# Side-chain changes in a nanobody designed against an ankyrin repeat protein

The target is an ankyrin repeat domain-containing protein from Enterobacterales, possibly represented here by a single domain. The site spans two helical segments and the loop that follows the first. All structures and binding effects described here are computed, not measured.

Target sequence: MFMKYTLLQIKDAEMGKDIFECETEADCIKNKYDINKVDQWGRNALFHSDLEKSKWLVKHGINFNLLDNDLMNVLMNIPSNHIDKAQFLIDIGIDLKIFKNNPDKLNNMRSKPVKNLVLNYLNECIKL

Starting nanobody: EVQLVESGGGLVQAGGSLRLSCVASGITIKRNVMAWYRQPPGNERDWVATIILGDLDYADSVKGRFTVSRDNAKNTLYLQMNSLEPEDTATYYCWDNSRQIWGQGTLVTVSS

Structure prediction before any mutation:
């Protein structure tokens, strides 16, 4: 199970290239980087990736519902110029229960356009 | 209880075909990001294919031979494997991203 290899994976990340530094999908597949590795903030590579990288990270099994150390999901950290990434994540079914259970978190969104996208989706779900 | 249960594995001659099924219970998989992986004997688990928003992506080693499909009425993901080669011998796993869960796997053995 993955638990048995956790310490070794942490050590490899400190010494060399990892999923955060991975520039291509082919490199990721070849080197079998730990796709769910987290940084010191509890964030995986999805938090730090553009749309293109986000798509192949999701293709290869990254946890897009991960909450960071401040209990924030990836949507809350997406800048306004990456609204296409936010739309992609909503389309594939990112868990929005964090906002239903804690509406105040919407006020902590980095991007107003992304906040509005989430609000529009949540309002459509309520009407339905 | 959320479960993924693979079936359809077995022994098949090189050049043959098999269809694997992954039946989901406790969740509806209709829109989920789902994938197939395989673990050859004595090796690490390898990515085989993923379905995202109806888009299908395949590992180069299986492209053109394997096809993923989903039957929403049966809540089942399929892997159609054609032109099987001995190198396709592995335990095949279904995976669901929304719950980050694996099935228990189904063994495929391809003999020459």
């Amino acid at each position: 199970m993955f638990m048995k290899y956790t310490l070794l994976q942490i050590k490899d990340a400190e010494m060399g290239k990892d999923i955060f530094e991975c520039e291509t999908e082919a490199d990721c597949i070849k080197n079998k980087y730990d796709i769910n590795k987290v940084d010191q903030w509890g964030r995986n590579a999805l938090f730090h990736s553009d749309l293109e990288k986000s798509k192949w990270l999701v293709k290869h099994g990254i946890n897009f519902n991960l909450l960071d150390n401040d209990l924030m999901n990836v949507l809350m950290n997406i800048p306004s110029n990456h609204i296409d990434k936010a739309q992609f994540l909503i389309d594939i079914g990112i868990d929005l229960k964090i906002f239903k259970n804690n509406p105040d978190k919407l006020n902590n969104m980095r991007s107003k356009p992304v906040k509005n996208l989430v609000l529009n989706y949540l309002n459509e779900c309520i009407k339905l | 209880e959320v479960q993924l249960v693979e079936s359809g594995g077995g022994l098949v001659q090189a050049g043959g075909s098999l269809r694997l099924s992954c039946v989901a219970s406790g969740i509806t998989i209709k829109r989920n990001v789902m994938a197939w992986y395989r673990q050859p004997p004595g090796n690490e688990r390898d990515w085989v294919a993923t379905i995202i928003l109806g888009d299908l992506d395949y590992a180069d080693s299986v492209k053109g031979r394997f096809t993923v499909s989903r039957d929403n009425a049966k809540n089942t993901l399929y892997l159609q494997m054609n032109s099987l080669e001995p190198e396709d011998t592995a335990t095949y796993y279904c995976w669901d991203n929304s719950r980050q869960i694996w099935g228990q796997g189904t063994l495929v053995t391809v003999s020459s």

Residues are numbered sequentially along each chain, not by an antibody scheme. In the starting model, the binder's Val33 (CDR1), Ile52 and Leu53 (both CDR2) cover a largely hydrophobic patch formed by target Val58, Phe64, Phe88 and Ile92. Binder Trp47, Thr50 and Asp57 surround target Lys59, while CDR3 follows the target loop from Gly61 to Asn65. Every change is made in the binder, on the best design so far.

## Leu53→Ile + Ser98→Tyr

When introduced together, Leu53→Ile + Ser98→Tyr are predicted to impair binding severely. Originally, Leu53 rests on target Asp91 and Ile92, and Ser98 in CDR3 grazes target Asn65. The variant has no reliable pose, and this pair cannot distinguish the effect of altered branching from that of added aromatic bulk. The starting design is kept.

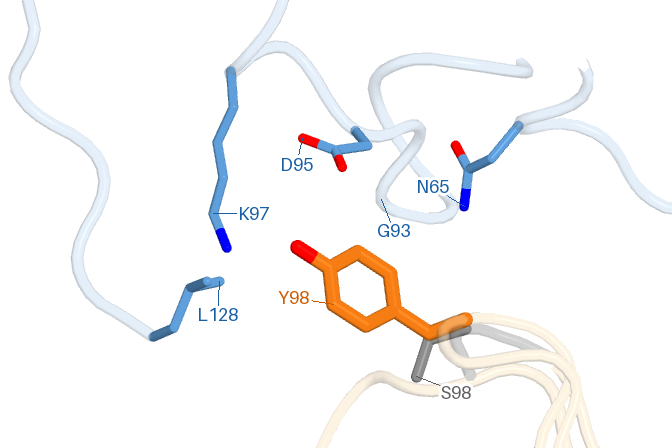
Ser98→Tyr near target Asn65 and Gly93, with the old side chain gray, the new one orange and target residues blue. These views use one predicted model apiece and draw its polar contacts as dashes; the text goes by what most predictions agree on, which may be fewer bonds.

## Asp55→Glu + Asp57→Ser

For Asp55→Glu + Asp57→Ser, the prediction is improved binding over the starting design. Both lie in CDR2, where position 55 makes no stable target contact with either side chain. Ser57 still lies against target Lys59 but lacks the salt bridge made by Asp57. Exposed salt bridges often contribute little because they compete with water, but the contacts do not explain the gain, and neither change is isolated. Both are carried forward.

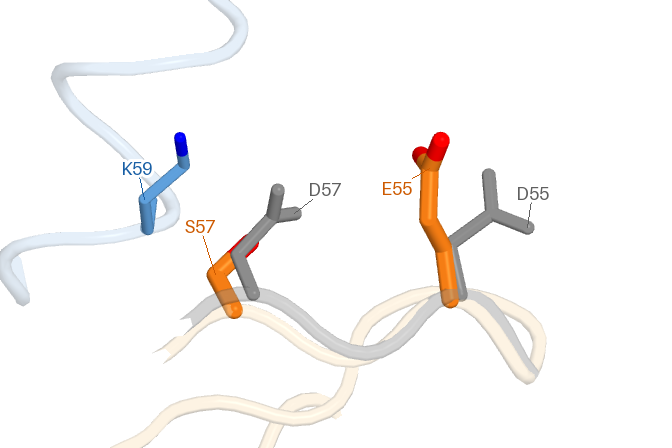
Asp55→Glu and Asp57→Ser, with target Lys59.

## Thr50→Asn

Thr50→Asn yields a binder expected to grip the target much less firmly than the best design so far. Thr50 in CDR2 packs against target Lys59 and hydrogen-bonds to its backbone. With Asn, no dependable pose emerges, suggesting that a polar group alone cannot replace threonine's compact, branched shape.

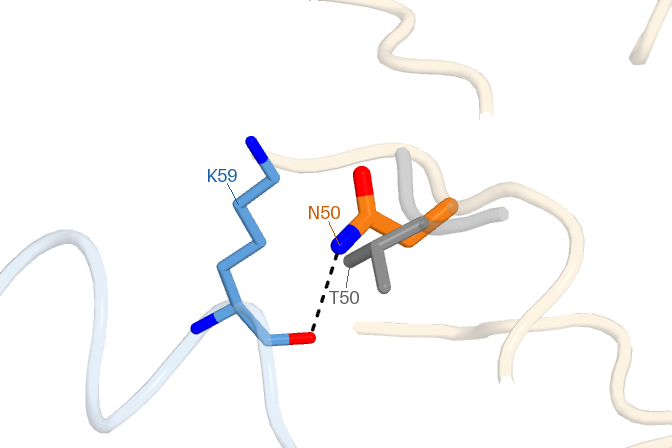
Thr50→Asn beside target Lys59.

## Thr50→Pro

Thr50→Pro, within the binding region, strongly disfavors binding in the model. Proline lacks a hydroxyl to bond with the backbone of target Lys59, and it may also distort the binder's strand. The pose becomes uncertain, and Thr50 stays.

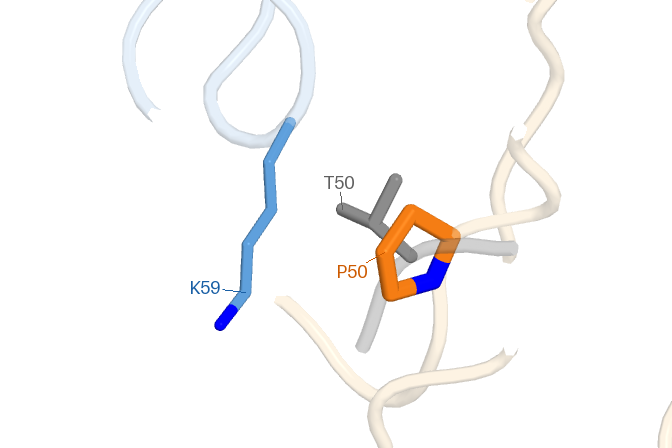
Thr50→Pro beside target Lys59.

## Leu53→Ala + Asn97→Asp

When introduced into this binder, Leu53→Ala + Asn97→Asp greatly impair predicted binding. Ala53 loses leucine's contacts with target Asp91 and Ile92. In CDR3, Asp97 lies against target Gly61 and Phe64 but loses the hydrogen bond from Asn97 to the backbone of target Ile62, plausibly because a carboxylate cannot donate one. Either loss could contribute, and neither change is kept.

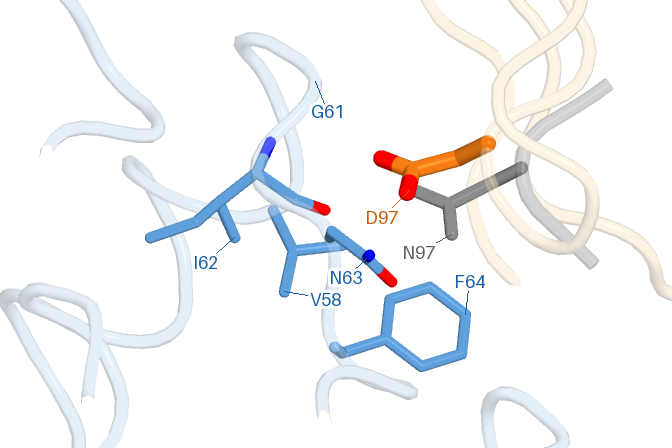
Asn97→Asp among target Gly61, Ile62, Asn63 and Phe64.

## Gln100→Ser

The computed outcome for Gln100→Ser is much weaker binding than in the best design so far. Gln100 in CDR3 leans on target Asn63, whereas the variant cannot be placed with confidence. Serine is probably too short to reach this loop.

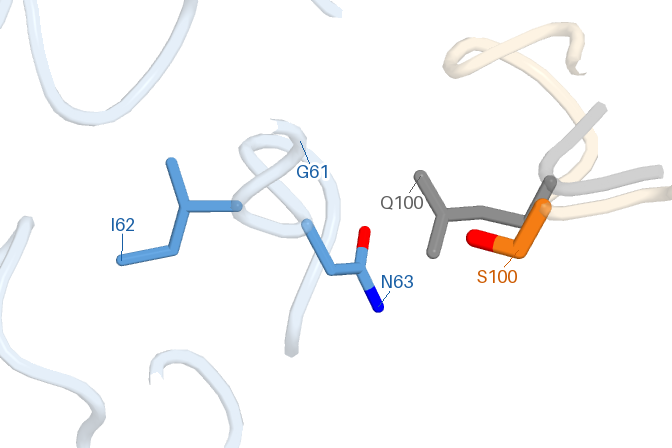
Gln100→Ser near target Gly61, Ile62 and Asn63.

## Thr50→Asp

Thr50→Asp gives a binder with a far weaker predicted grip, and no reliable pose. A negative charge near target Lys59 might seem attractive, but Thr50 bonds to that residue's backbone, not its charged tip. A carboxylate probably pays heavily for shedding water here.

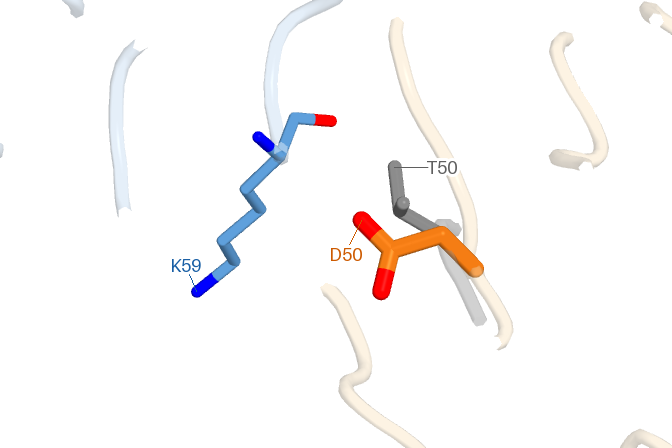
Thr50→Asp beside target Lys59.

## Val33→Phe + Ile52→Leu

Within the binding region, Val33→Phe + Ile52→Leu are computed to disfavor binding strongly. Val33 normally nestles against target Val58, Phe64 and Ile92, and Ile52 against target Val58 and Lys59. Both replacements are hydrophobic, yet the pose is no longer dependable. Shape therefore seems to matter, although the effects of the two changes cannot be separated.

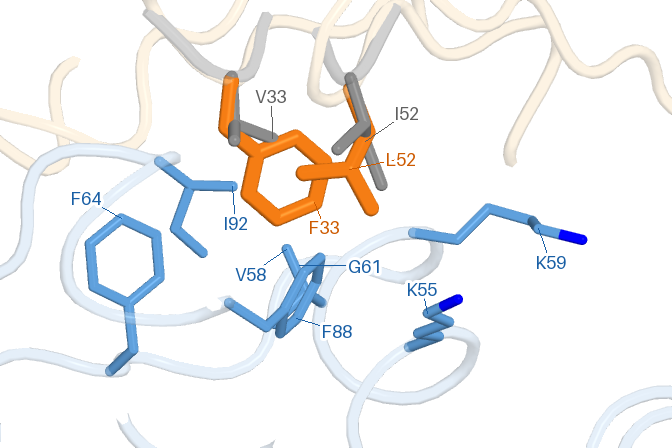
Val33→Phe and Ile52→Leu laid onto the earlier design's pose, with target Val58, Lys59, Phe64 and Ile92.

## Leu53→Ile

When introduced alone, Leu53→Ile is predicted to impair binding sharply. Ile53 only brushes target Asp91 and loses target Ile92, while binder Ile52 loses contact with target Val58. Branching closer to the backbone appears to cost leucine's reach. This change could by itself account for the earlier loss with Tyr98, so tyrosine's own effect remains unknown.

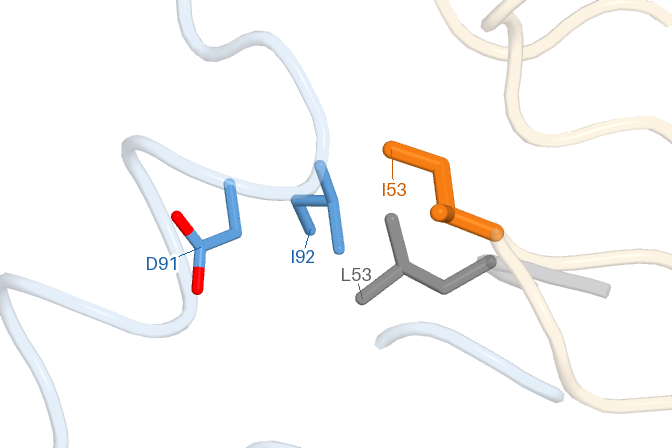
Leu53→Ile beside target Asp91 and Ile92.

## Val33→Ile

For Val33→Ile, the model reports greatly weakened binding. Ile33 retains target Phe64 and Ile92 but loses target Val58. Binder framework residues Glu44 and Trp47 gain contacts with target Lys32 and Ile29, respectively, which suggests that even one extra carbon shifts the binder out of its fit.

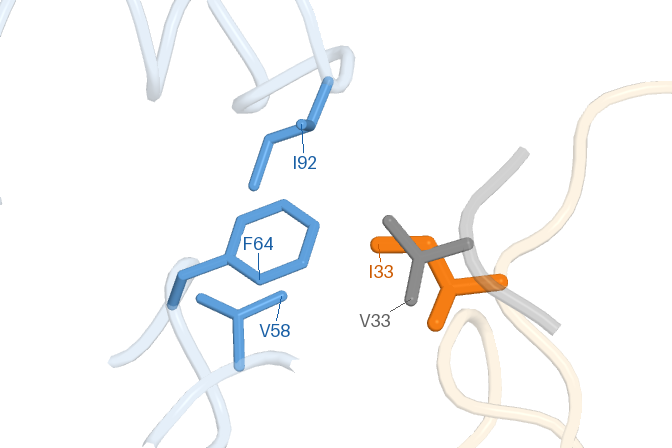
Val33→Ile against target Val58, Phe64 and Ile92.

## Ser57→Trp

Ser57→Trp yields a binder expected to hold the target far less firmly. Ser57 sits against target Lys59, and the variant has no confident placement. Tryptophan can stack on lysine, but it is probably too large for a position that accommodates Asp and Ser.

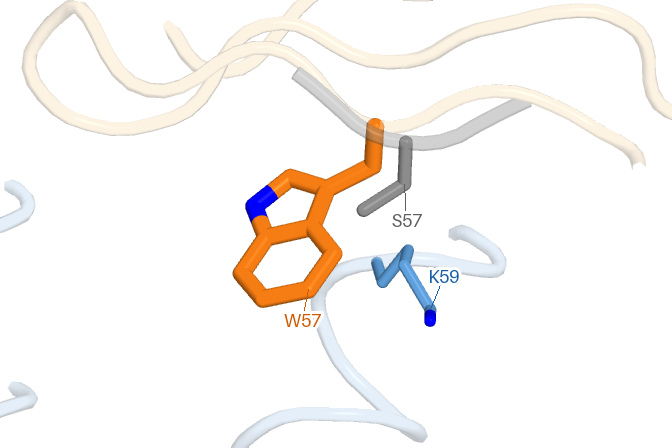
Ser57→Trp beside target Lys59.

## Gln100→Arg

Gln100→Arg, within the binding region, strongly favors predicted binding. Arg100 preserves the contact with target Asn63 and adds a hydrogen bond to the backbone of target Gly61. Nearby, binder Asn97 trades contact with target Phe64 for Gly61. Arginine's length and hydrogen-bond donors probably suit this loop, consistent with the loss seen for the short serine. This variant becomes the best design so far.

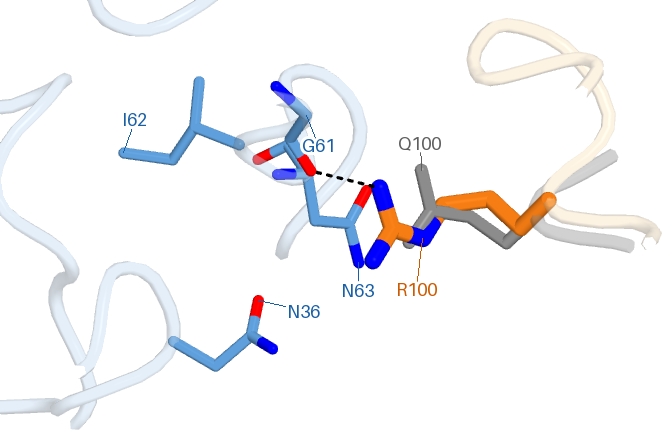
Gln100→Arg near target Asn36, Gly61, Ile62 and Asn63.

## Ile52→Asn

When introduced into this binder, Ile52→Asn severely impairs modelled binding. Ile52 fits among target Val58, Lys59 and Phe88, whereas the Asn variant has no trustworthy pose. A polar amide is probably a poor match for this largely nonpolar surface.

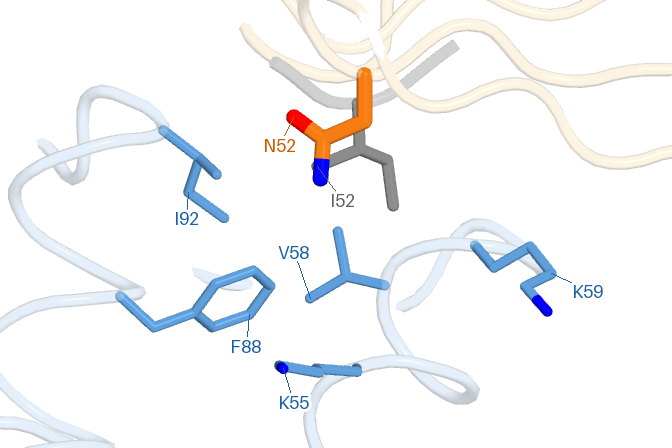
Ile52→Asn laid onto the earlier design's pose, with target Val58, Lys59 and Phe88.

## Val33→Ser + Trp95→Leu

The prediction for Val33→Ser + Trp95→Leu is much weaker binding. Ser33 only skims target Val58, Phe64 and Ile92, and Leu95 in CDR3 loses tryptophan's already faint contact with target Gly61. A new hydrogen bond from binder Ser98 to the backbone of target Ile92 does not compensate. Reduced hydrophobic packing is a plausible cause, but neither change is isolated.

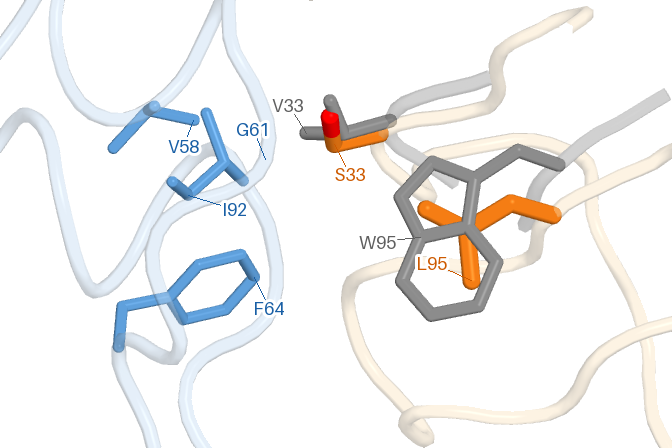
Val33→Ser and Trp95→Leu, with target Val58, Gly61, Phe64 and Ile92.

## Ile52→Phe

Ile52→Phe produces a binder whose computed grip is far looser than that of the best design so far. Phe52 keeps target Lys59 and Phe88 but loses target Val58, while binder Leu53 gains contact with target Phe88. Taken with the Asn result, this suggests that the position needs isoleucine's shape as well as its hydrophobicity.

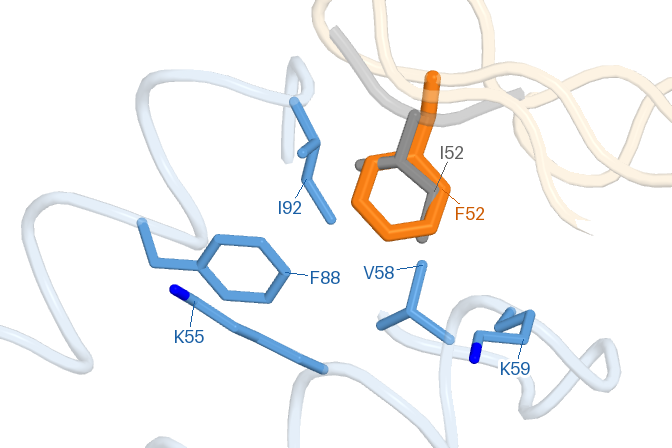
Ile52→Phe among target Val58, Lys59 and Phe88.

## Ser98→Asn

Ser98→Asn, within the binding region, is expected to favor binding. Ser98 makes only glancing contact with target Phe64, Asn65 and Ile92. Asn98 packs against target Phe64, hydrogen-bonds through its own backbone to target Asn65, and bonds to the backbone of target Ile92 and Gly93. Its amide appears to span a gap that the shorter hydroxyl bridges poorly. The change is carried forward.

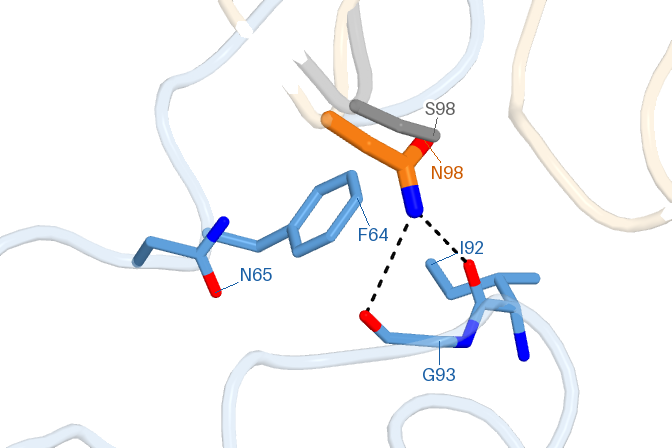
Ser98→Asn with target Phe64, Asn65, Ile92 and Gly93.

## Thr50→Tyr

When introduced into this binder, Thr50→Tyr is predicted to impair binding greatly. Tyr50 contacts target Lys59 and His60, and its hydrogen bond goes to the backbone of target Gly61 instead of Lys59. Binder Leu53 gains target Phe88, but binder Trp47 loses target Lys59. The ring probably disturbs the surrounding fit, so additional contacts need not mean a better interface.

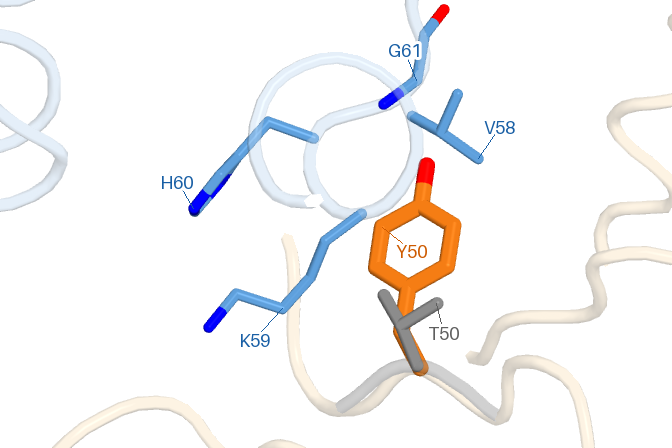
Thr50→Tyr near target Lys59, His60 and Gly61.

## Asn98→Thr

For Asn98→Thr, computed binding is weaker than in the best design so far. Thr98 retains the contacts with target Phe64 and Asn65 but loses the hydrogen bonds to target Ile92 and Gly93. Binder Arg31 gains contact with target Tyr121, without offsetting the loss. The comparison points to the amide's reach as the advantage of Asn98, which stays.

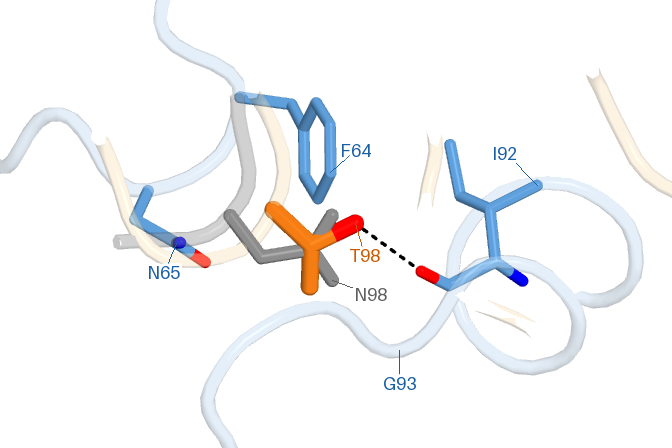
Asn98→Thr with target Phe64, Asn65, Ile92 and Gly93.

## Val33→Asp

Val33→Asp yields a binder predicted to grip much less firmly, with no reliable pose. Where valine meets target Val58, Phe64 and Ile92, aspartate would bury a charge against nonpolar side chains, which likely explains the loss.

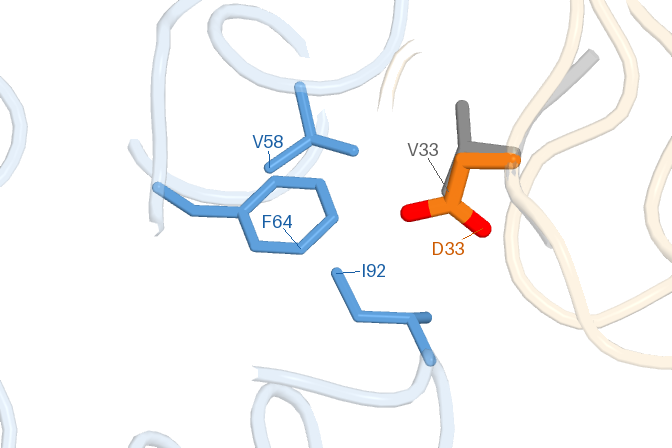
Val33→Asp laid onto the earlier design's pose, with target Val58, Phe64 and Ile92.

## The best design overall

The best design carries Asp55→Glu + Asp57→Ser + Ser98→Asn + Gln100→Arg. It is predicted to bind far better than the starting nanobody, and its interface is modelled with confidence. In this model, binder Arg31 hydrogen-bonds to target Tyr121 instead of the backbone of target Asp91.

Final sequence: EVQLVESGGGLVQAGGSLRLSCVASGITIKRNVMAWYRQPPGNERDWVATIILGELSYADSVKGRFTVSRDNAKNTLYLQMNSLEPEDTATYYCWDNNRRIWGQGTLVTVSS

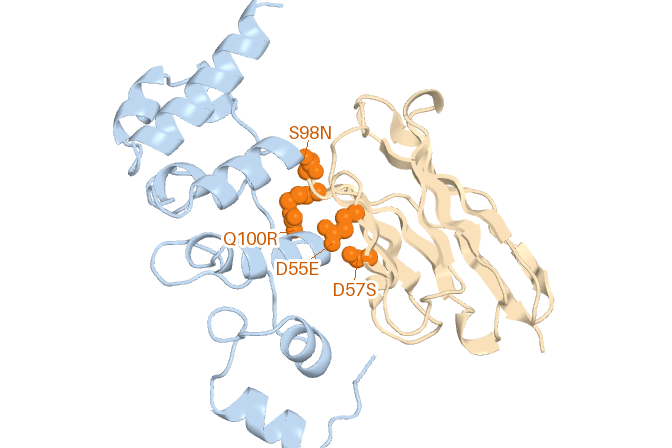
The whole final complex, with the target pale blue, the binder pale orange and side chains that differ from the start as orange spheres.

## What this target wants from a binder

The predictions favor a closely fitted aliphatic core of binder Val33, Ile52 and Leu53 over target Val58, Phe64, Phe88 and Ile92. Beside target Lys59, they favor the compact, hydrogen-bonding Thr50, supported by framework Trp47, and a small side chain at binder position 57. A salt bridge there appears dispensable, although Ser57 improves the design only in combination with Glu55.

In CDR3, the predictions favor polar side chains long enough to reach the target's backbone: Asn97 to target Ile62, Asn98 to target Ile92 and Gly93, and Arg100 to target Gly61. They argue against polar or charged groups in the core, even conservative changes to its shape, aromatic bulk at binder positions 50, 52 and 57, and shorter side chains at binder positions 98 and 100.